Scientist: The target is a Knr4/Smi1-like domain-containing protein from Vibrionaceae: MNIRDKLVELGVKPSEQYYPTQNELPKNVEELVKIYKHSVLFYDDIIFVPQYLTGLEDKKKLLSVEVLWGLEDGNFNIFDENESLEDLEADEHLYSIGGSFGGIHICLSKNDDAVYFFVNDSEENTYKIFDNLQLFIEALKIGVL

The starting minibinder is: MKIIFDHGGLRVYAFEENIKDMPKLSYDEYKEYAKKYIEELAKEFGLDAENIKLFPTPFHVKGKVLDVSEFLLVKK

Predicted complex (target, then binder):
């Protein structure tokens, strides 16, 4: 299933709305964000089993997606969230596309499309969770927590 | 509480008080705590507990306080 169709299955509504952008997105991030444009907050529990365990999973080995950042001004703006990520001194190849539980950043690598968790204020702050975006999105399910 | 998001059938309120004093909980422990806290919030604010959740979900990483919930997400 392609990324757009999977996101629609999860309840994401594609958008053709124009948002003036003052900044550029990495190409792989832009291809994702252009599907929904406005941030997506999930009322349903969006869960997944990571390709690589992080030690942050619950007893069922699950992690969550809480939000996908968007282009609109406000608390869920992708450019603002990436300024925050930069202030936390995350590796430069990482670009935040959304949030997991506890304010964990879900990031794409600008270099190789790999997906990472970035965790604020830990000895180990960067965890690879999938080899690429396609695998990450395919792993997402609506669950019961 | 202030409304900070109203889109796609969802509304998000920012708490006036900081909830960073939440107990240090594992992800599994948080899920049980959240059920009880949501019931209390629903009663306090006259909301249906089935239509609200804490957002983002709070979590403690390896014994450290990572984050606390700053928002109340309401399904309209």
């Amino acid at each position: 299933m392609n990324i757009r169709d999977k996101l629609v299955e999860l309840g994401v509504k594609p958008s053709e709305q124009y948002y003036p952008t003052q900044n550029e997105l990495p190409k792989n991030v832009e291809e994702l964000v252009k599907i929904y444009k406005h941030s997506v907050l999930f009322y349903d529990d969006i869960i997944f089993v990571p390709q690589y365990l992080t030690g942050l999973e619950d007893k069922k080995k699950l992690l969550s997606v809480e939000v996908l950042w968007g282009l609109e001004d406000g608390n869920f703006n992708i450019f603002d969230e990436n300024e925050s990520l930069e202030d936390l001194e995350a590796d430069e190849h990482l670009y935040s596309i959304g949030g997991s539980f506890g304010g964990i950043h879900i990031c794409l690598s600008k270099n190789d499309d790999a997906v990472y968790f970035f965790v604020n204020d830990s000895e180990e702050n960067t965890y690879k969770i999938f080899d690429n975006l396609q695998l990450f999105i395919e792993a997402l399910k609506i669950g019961v927590l | 509480m202030k409304i900070i998001f109203d889109h796609g059938g969802l509304r998000v309120y920012a708490f006036e008080e900081n909830i960073k004093d939440m107990p240090k909980l594992s992800y599994d422990e948080y899920k049980e705590y959240a059920k009880k806290y949501i019931e209390e919030l629903a009663k306090e604010f006259g909301l249906d507990a089935e239509n609200i959740k804490l957002f983002p979900t709070p979590f403690h990483v390896k014994g450290k306080v990572l984050d606390v919930s700053e928002f109340l997400l309401v399904k309209k």

Colleague: All structures and outcomes here are computed predictions, untested by experiment.

Scientist: What does F5L+K31F do to the binder?

Colleague: It is far inferior by the score, with no reliable binding pose. In the parent sequence, binder Phe5 lies against target His38, Leu41 and Phe76, while binder Lys31 forms a salt bridge with target Asp58. Shrinking the first and removing the second's charge could each be costly.

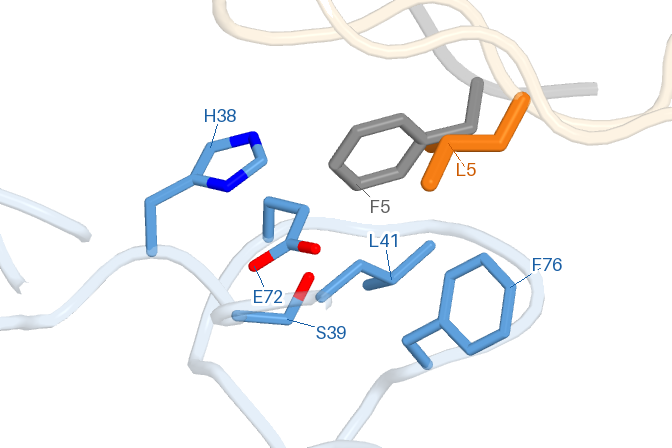
F5L is overlaid on the earlier pose near target His38, Leu41 and Phe76, with the old side chain gray, the new orange and target residues blue. Dashes in these pictures mark polar contacts in a single prediction; only those that persist from model to model count as bonds in the text.

Scientist: What about P56L+K75P?

Colleague: This mutant is far superior and becomes the parent sequence. Binder Leu56 rests against target Gly102, where proline only grazed the surface, and Pro75 keeps lysine's contact with target Tyr43. The binder repositions: its His7 gains target Ser39, Leu41 and Phe76, while its Phe5 leaves His38 and Leu41. Neither swap can be credited alone.

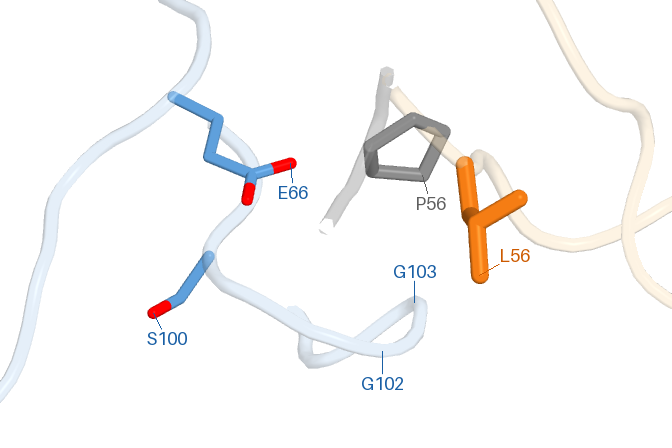
P56L is shown with target Glu66, Ser100, Gly102 and Gly103.

Scientist: How does F5Y+K53Y+F55Y+L56F fare?

Colleague: By the score, it is far inferior. Binder Tyr5 gains contacts and Phe56 still meets target Gly102. But replacing binder Lys53 removes hydrogen bonds to the target's Phe42–Asp44 backbone and a salt bridge to Asp45, and binder Tyr55 loses target Val67 and Phe76. Those losses plausibly outweigh the gains.

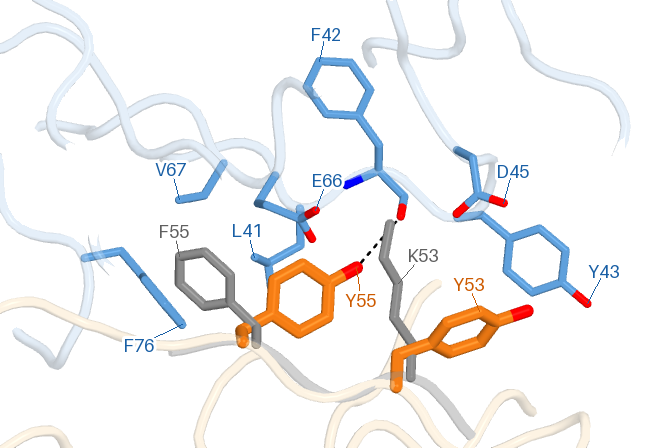
F55Y and K53Y appear with target Tyr43, Asp45, Glu66, Val67 and Phe76.

Scientist: And Y27L+H60F?

Colleague: The score is about level, so the parent sequence stays. Binder Leu27 keeps tyrosine's backbone hydrogen bond to target Leu56 and its packing on Asp58, Leu62, Leu63 and Phe101, dropping only Ser64. Binder Phe60 retains target Ser84 but loses Asp80. Leucine seems to cover most of what the ring did at 27.

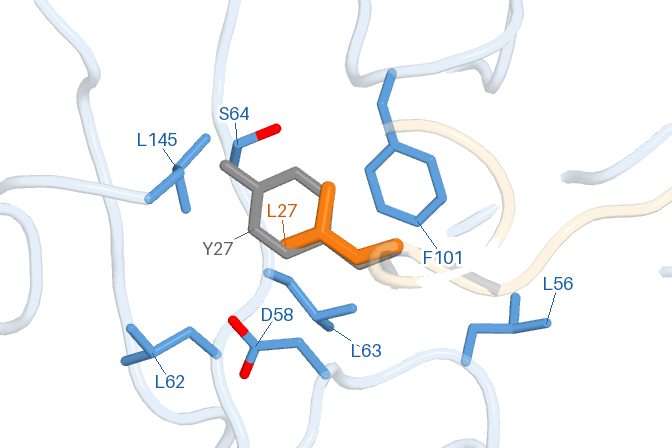
Y27L is shown among target Leu56, Asp58, Leu62, Leu63, Ser64 and Phe101.

Scientist: What happens with L10A+K53N?

Colleague: That pair is far inferior. Binder Leu10 and Lys53 both leaned on target Tyr43, which their shorter replacements hardly reach. Asparagine also loses lysine's hydrogen bonds and its salt bridge to target Asp45, suggesting that length and positive charge suit this acidic loop.

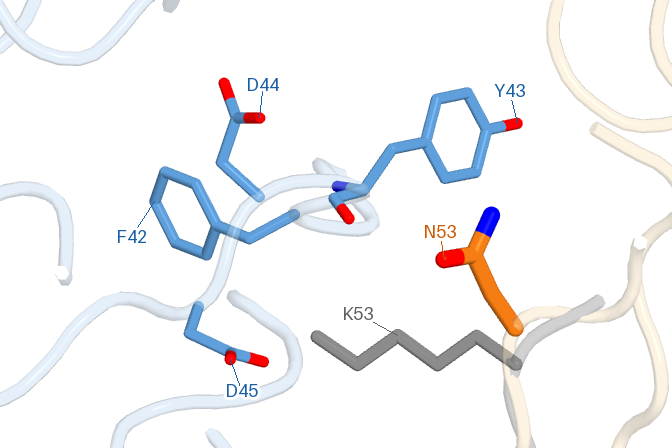
K53N appears beside target Phe42, Tyr43, Asp44 and Asp45.

Scientist: Where does P58K+H60L land?

Colleague: It scores as far inferior, and the complex cannot be modelled with confidence. Binder Pro58 sat against target Gly103 and His105, and binder His60 against target Asp80 and Ser84. Since the earlier mutant tolerated losing His60, I suspect the long, charged lysine replacing a compact proline, though leucine may contribute.

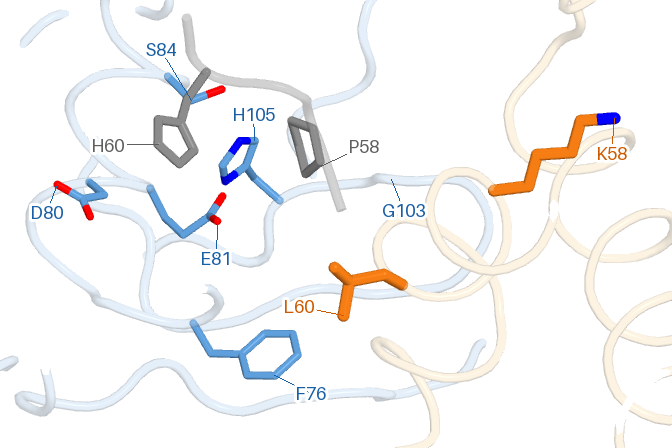
P58K and H60L are overlaid on the earlier pose near target Asp80, Ser84, Gly103 and His105.

Scientist: What comes of H7Y+I52V+G63D+F71E?

Colleague: A far inferior mutant, in a shifted pose where none of the four new residues holds a stable target contact. Binder His7 had hydrogen-bonded to target Ser39 and nestled against His38, Val40, Leu41 and Phe76, while binder Phe71 covered target Asn75 and Phe76. Losing these probably matters more than changing 52 and 63, which were marginal contacts.

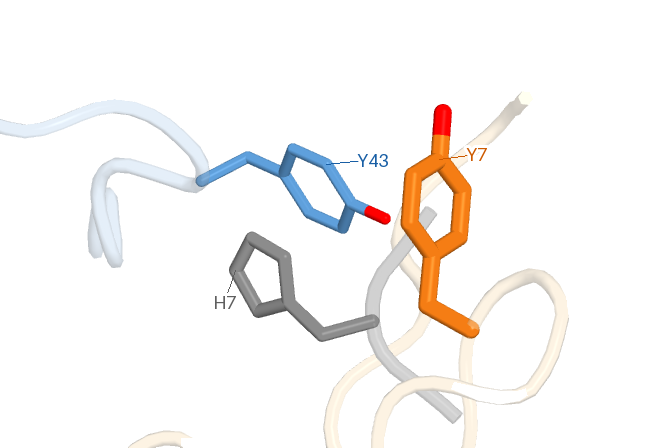
H7Y is shown with target Tyr43, the old binder laid onto the new pose.

Scientist: How about Y27F+P75D?

Colleague: The score makes it far inferior. Binder Phe27 preserves all of tyrosine's contacts, but Asp75 gives up proline's hold on target Tyr43, and the pose moves. Aspartate is the likelier cause, perhaps because that tyrosine adjoins the target's own Asp44 and Asp45.

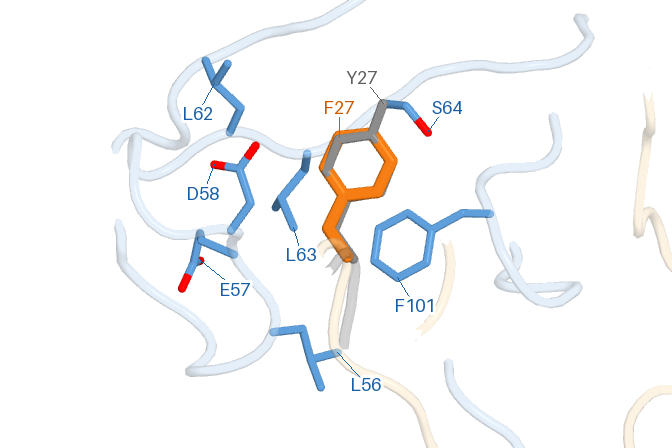
Y27F appears among target Leu56, Asp58, Leu62, Leu63 and Phe101.

Scientist: And Y30P+F71Y?

Colleague: Far inferior, with no trustworthy pose. Binder Tyr30 lay on target Phe101 and Gly102; proline removes that ring and may disrupt the binder's helix. The added hydroxyl at binder 71 might also fit poorly by target Asn75 and Phe76.

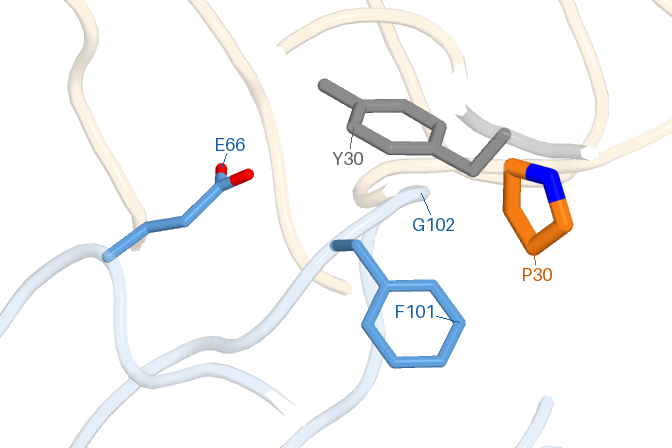
Y30P is overlaid on the earlier pose near target Glu66, Phe101 and Gly102.

Scientist: What is the result of K31R+K53W+F55K+V61N?

Colleague: It is far inferior by the score and yields no dependable complex. Arginine keeps the charge at binder 31, and Val61 only brushed target Asp87. The harsher changes are probably tryptophan replacing Lys53's polar network and lysine replacing Phe55, which packed against target Glu66, Val67 and Phe76.

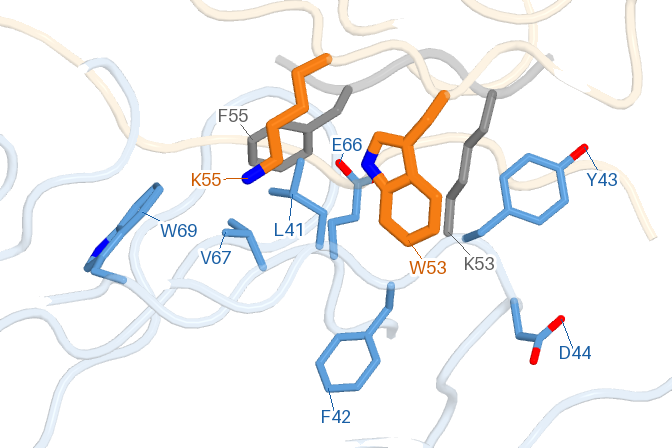
F55K and K53W are overlaid on the earlier pose near target Tyr43, Asp44, Glu66 and Val67.

Scientist: How does I52E+F55V compare?

Colleague: It comes out far inferior. Binder 52 just skims target Tyr43 before and after, whereas Val55 loses target Val67 and Phe76 and scarcely reaches Glu66. Valine looks too small for the ring's place, although the new negative charge could also hurt.

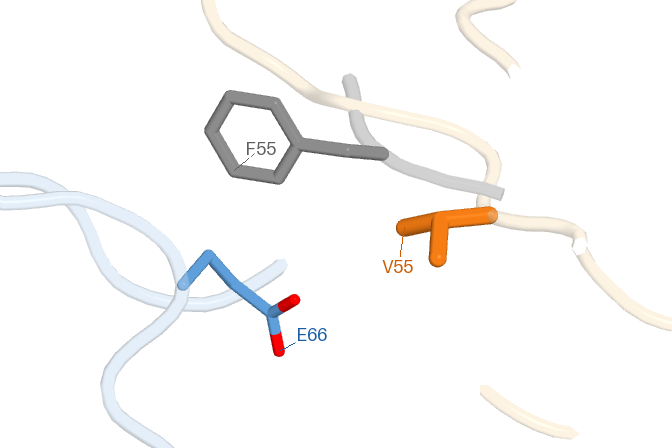
F55V is shown with target Glu66, the old binder laid onto the new pose.

Scientist: What about L10G+F71H?

Colleague: This mutant is far inferior. Binder His71 makes new hydrogen bonds to target Ser39, Leu41 and Glu72, but in a shifted pose where binder His7 loses its bond to Ser39. Binder Gly10 also abandons target Tyr43. New hydrogen bonds apparently cannot offset what is displaced.

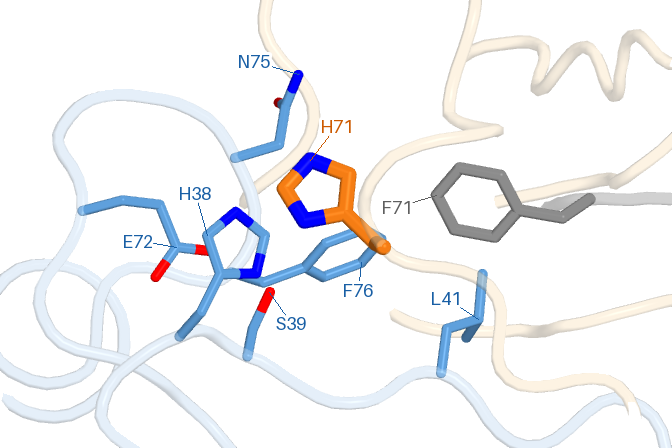
F71H appears with target Ser39, Leu41, Glu72 and Phe76, the old binder laid onto the new pose.

Scientist: And N51F+F71K?

Colleague: By the score it is far inferior, and its placement is uncertain. Binder Asn51 had a backbone hydrogen bond to target Tyr43, which a different side chain need not break. Lysine at binder 71 removes the ring from target Asn75 and Phe76, a plausible but unisolated cause.

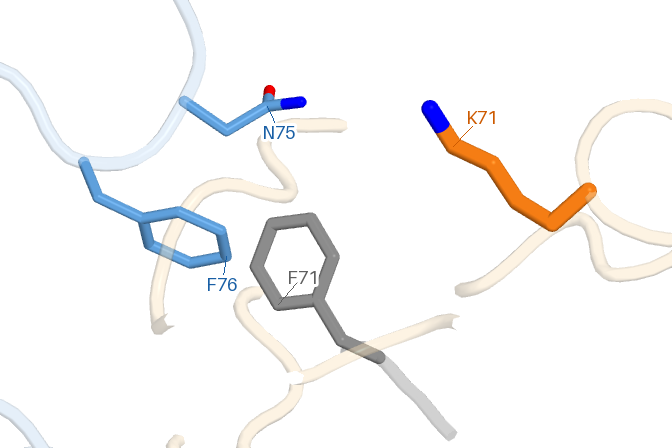
F71K is overlaid on the earlier pose beside target Asn75 and Phe76.

Scientist: What does L10F+K62M+F71L+L73K give?

Colleague: An inferior score, though the drop is less severe. Binder Phe10 extends from target Tyr43 to Leu41 and Phe42, and binder Met62 takes over target Asn75 and Phe76 as Leu71 moves to Tyr43. That may partly compensate for binder 73 losing target Leu41 and binder Lys53 losing its Phe42 hydrogen bond and Tyr43 packing.

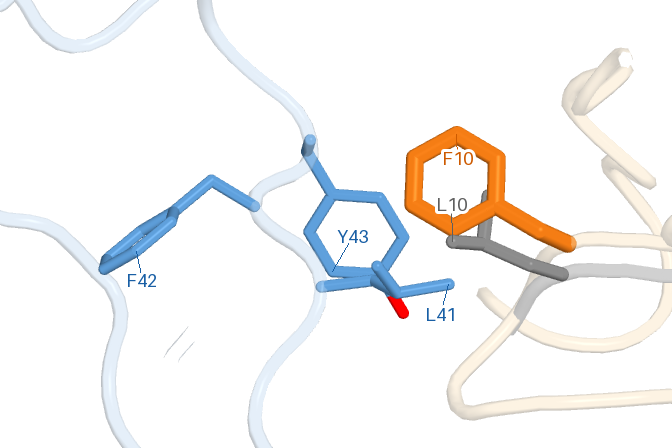
L10F is shown against target Leu41, Phe42 and Tyr43.

Scientist: How does I4V+N18S+K24R+E70L do?

Colleague: It is superior by the score and becomes the parent sequence. Only binder 24 steadily touches the target: arginine keeps lysine's packing on Leu56, salt bridge to Asp121 and hydrogen bond to Tyr127, but loses Val119 and Glu124. Elsewhere, binder Lys53 gains a salt bridge to target Glu66, and binder Pro58 trades target His105 for Leu88. These indirect gains may help, but cannot be traced to one swap.

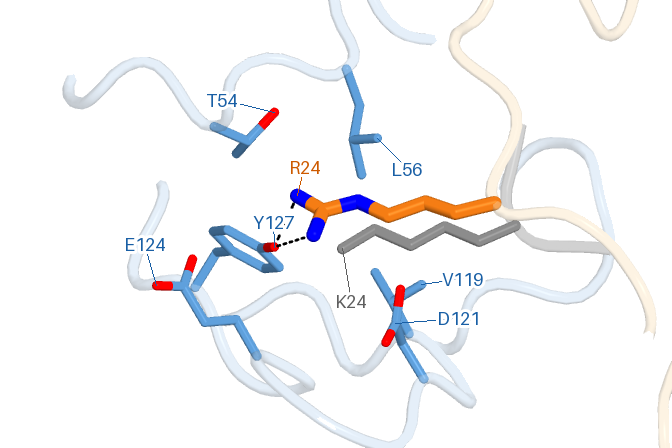
K24R appears with target Leu56, Val119, Asp121, Glu124 and Tyr127.

Scientist: What about V4I+R24K+P58Y+P75K?

Colleague: That combination is far inferior. Three swaps restore starting residues, while binder Tyr58 keeps target Gly103 but loses Leu88. The pose shifts, binder Lys24 hardly meets target Asp121, and binder His7 leaves target Ser39, Val40 and Leu41. A bulky residue may fit poorly at 58, but the reversions cloud that inference.

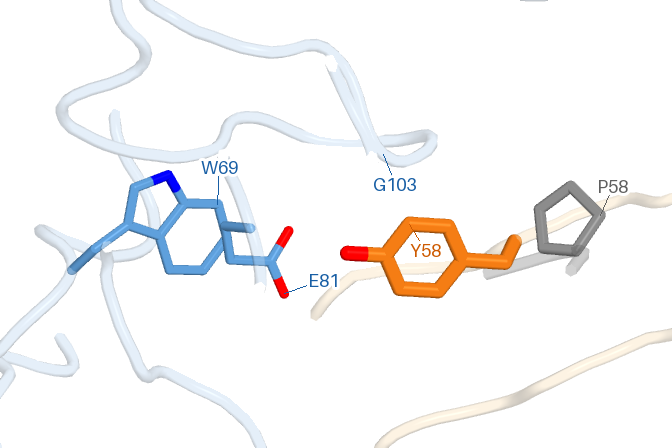
P58Y is shown with target Trp69, Glu81 and Gly103, the old binder laid onto the new pose.

Scientist: And I3L+S69T?

Colleague: It scores as inferior. Neither position has a lasting target contact before or after, so direct contacts do not explain it. Binder His7 again loses target Ser39, Val40 and Leu41 while binder Phe5 gains His38 and Leu41, hinting at an indirect effect on the first strand.

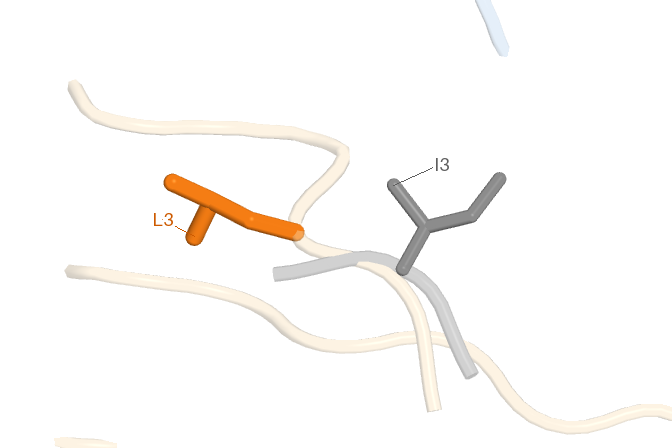
I3L is shown with the old binder laid onto the new pose and no target residue near enough to draw.

Scientist: Which design is best overall?

Colleague: The one carrying P56L+K75P and I4V+N18S+K24R+E70L. It is far superior to the start by the score, with a confidently predicted interface.

Its sequence is: MKIVFDHGGLRVYAFEESIKDMPRLSYDEYKEYAKKYIEELAKEFGLDAENIKLFLTPFHVKGKVLDVSLFLLVPK

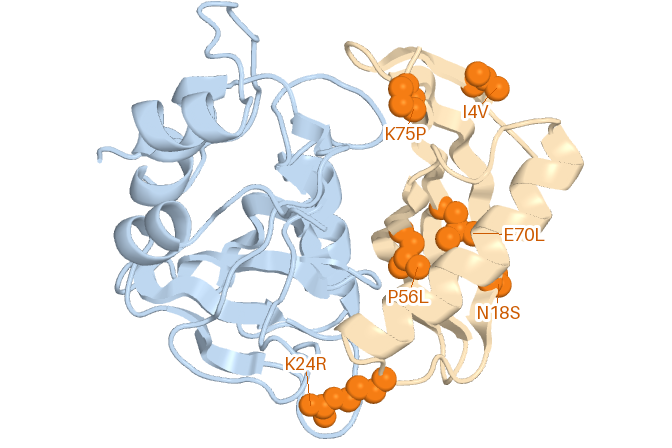
The final complex shows the target in pale blue, the binder in pale orange and side chains differing from the start as orange spheres.

Scientist: So what does this target want from a binder?

Colleague: The predictions favor nonpolar cover over target Leu41, Val67 and Phe76, supplied by binder Phe5, Phe55, Phe71 and Leu73, with His7 hydrogen-bonding to target Ser39. Target Tyr43 is best flanked by binder Leu10, Lys53 and Pro75. Positive side chains suit the target's acids: binder Lys53 for Asp45 and Glu66, Lys31 for Asp58, and arginine or lysine at 24 for Asp121. Around target Phe101–Gly103, they favor binder Tyr30, Leu56, a compact Pro58, and tyrosine or leucine at 27.

They disfavor replacing Lys53 or Phe55, shrinking Leu10, putting polar residues at 71, aspartate at 75 or proline at 30, and dislodging His7. Because every mutant combines swaps, these preferences for individual positions remain inferences.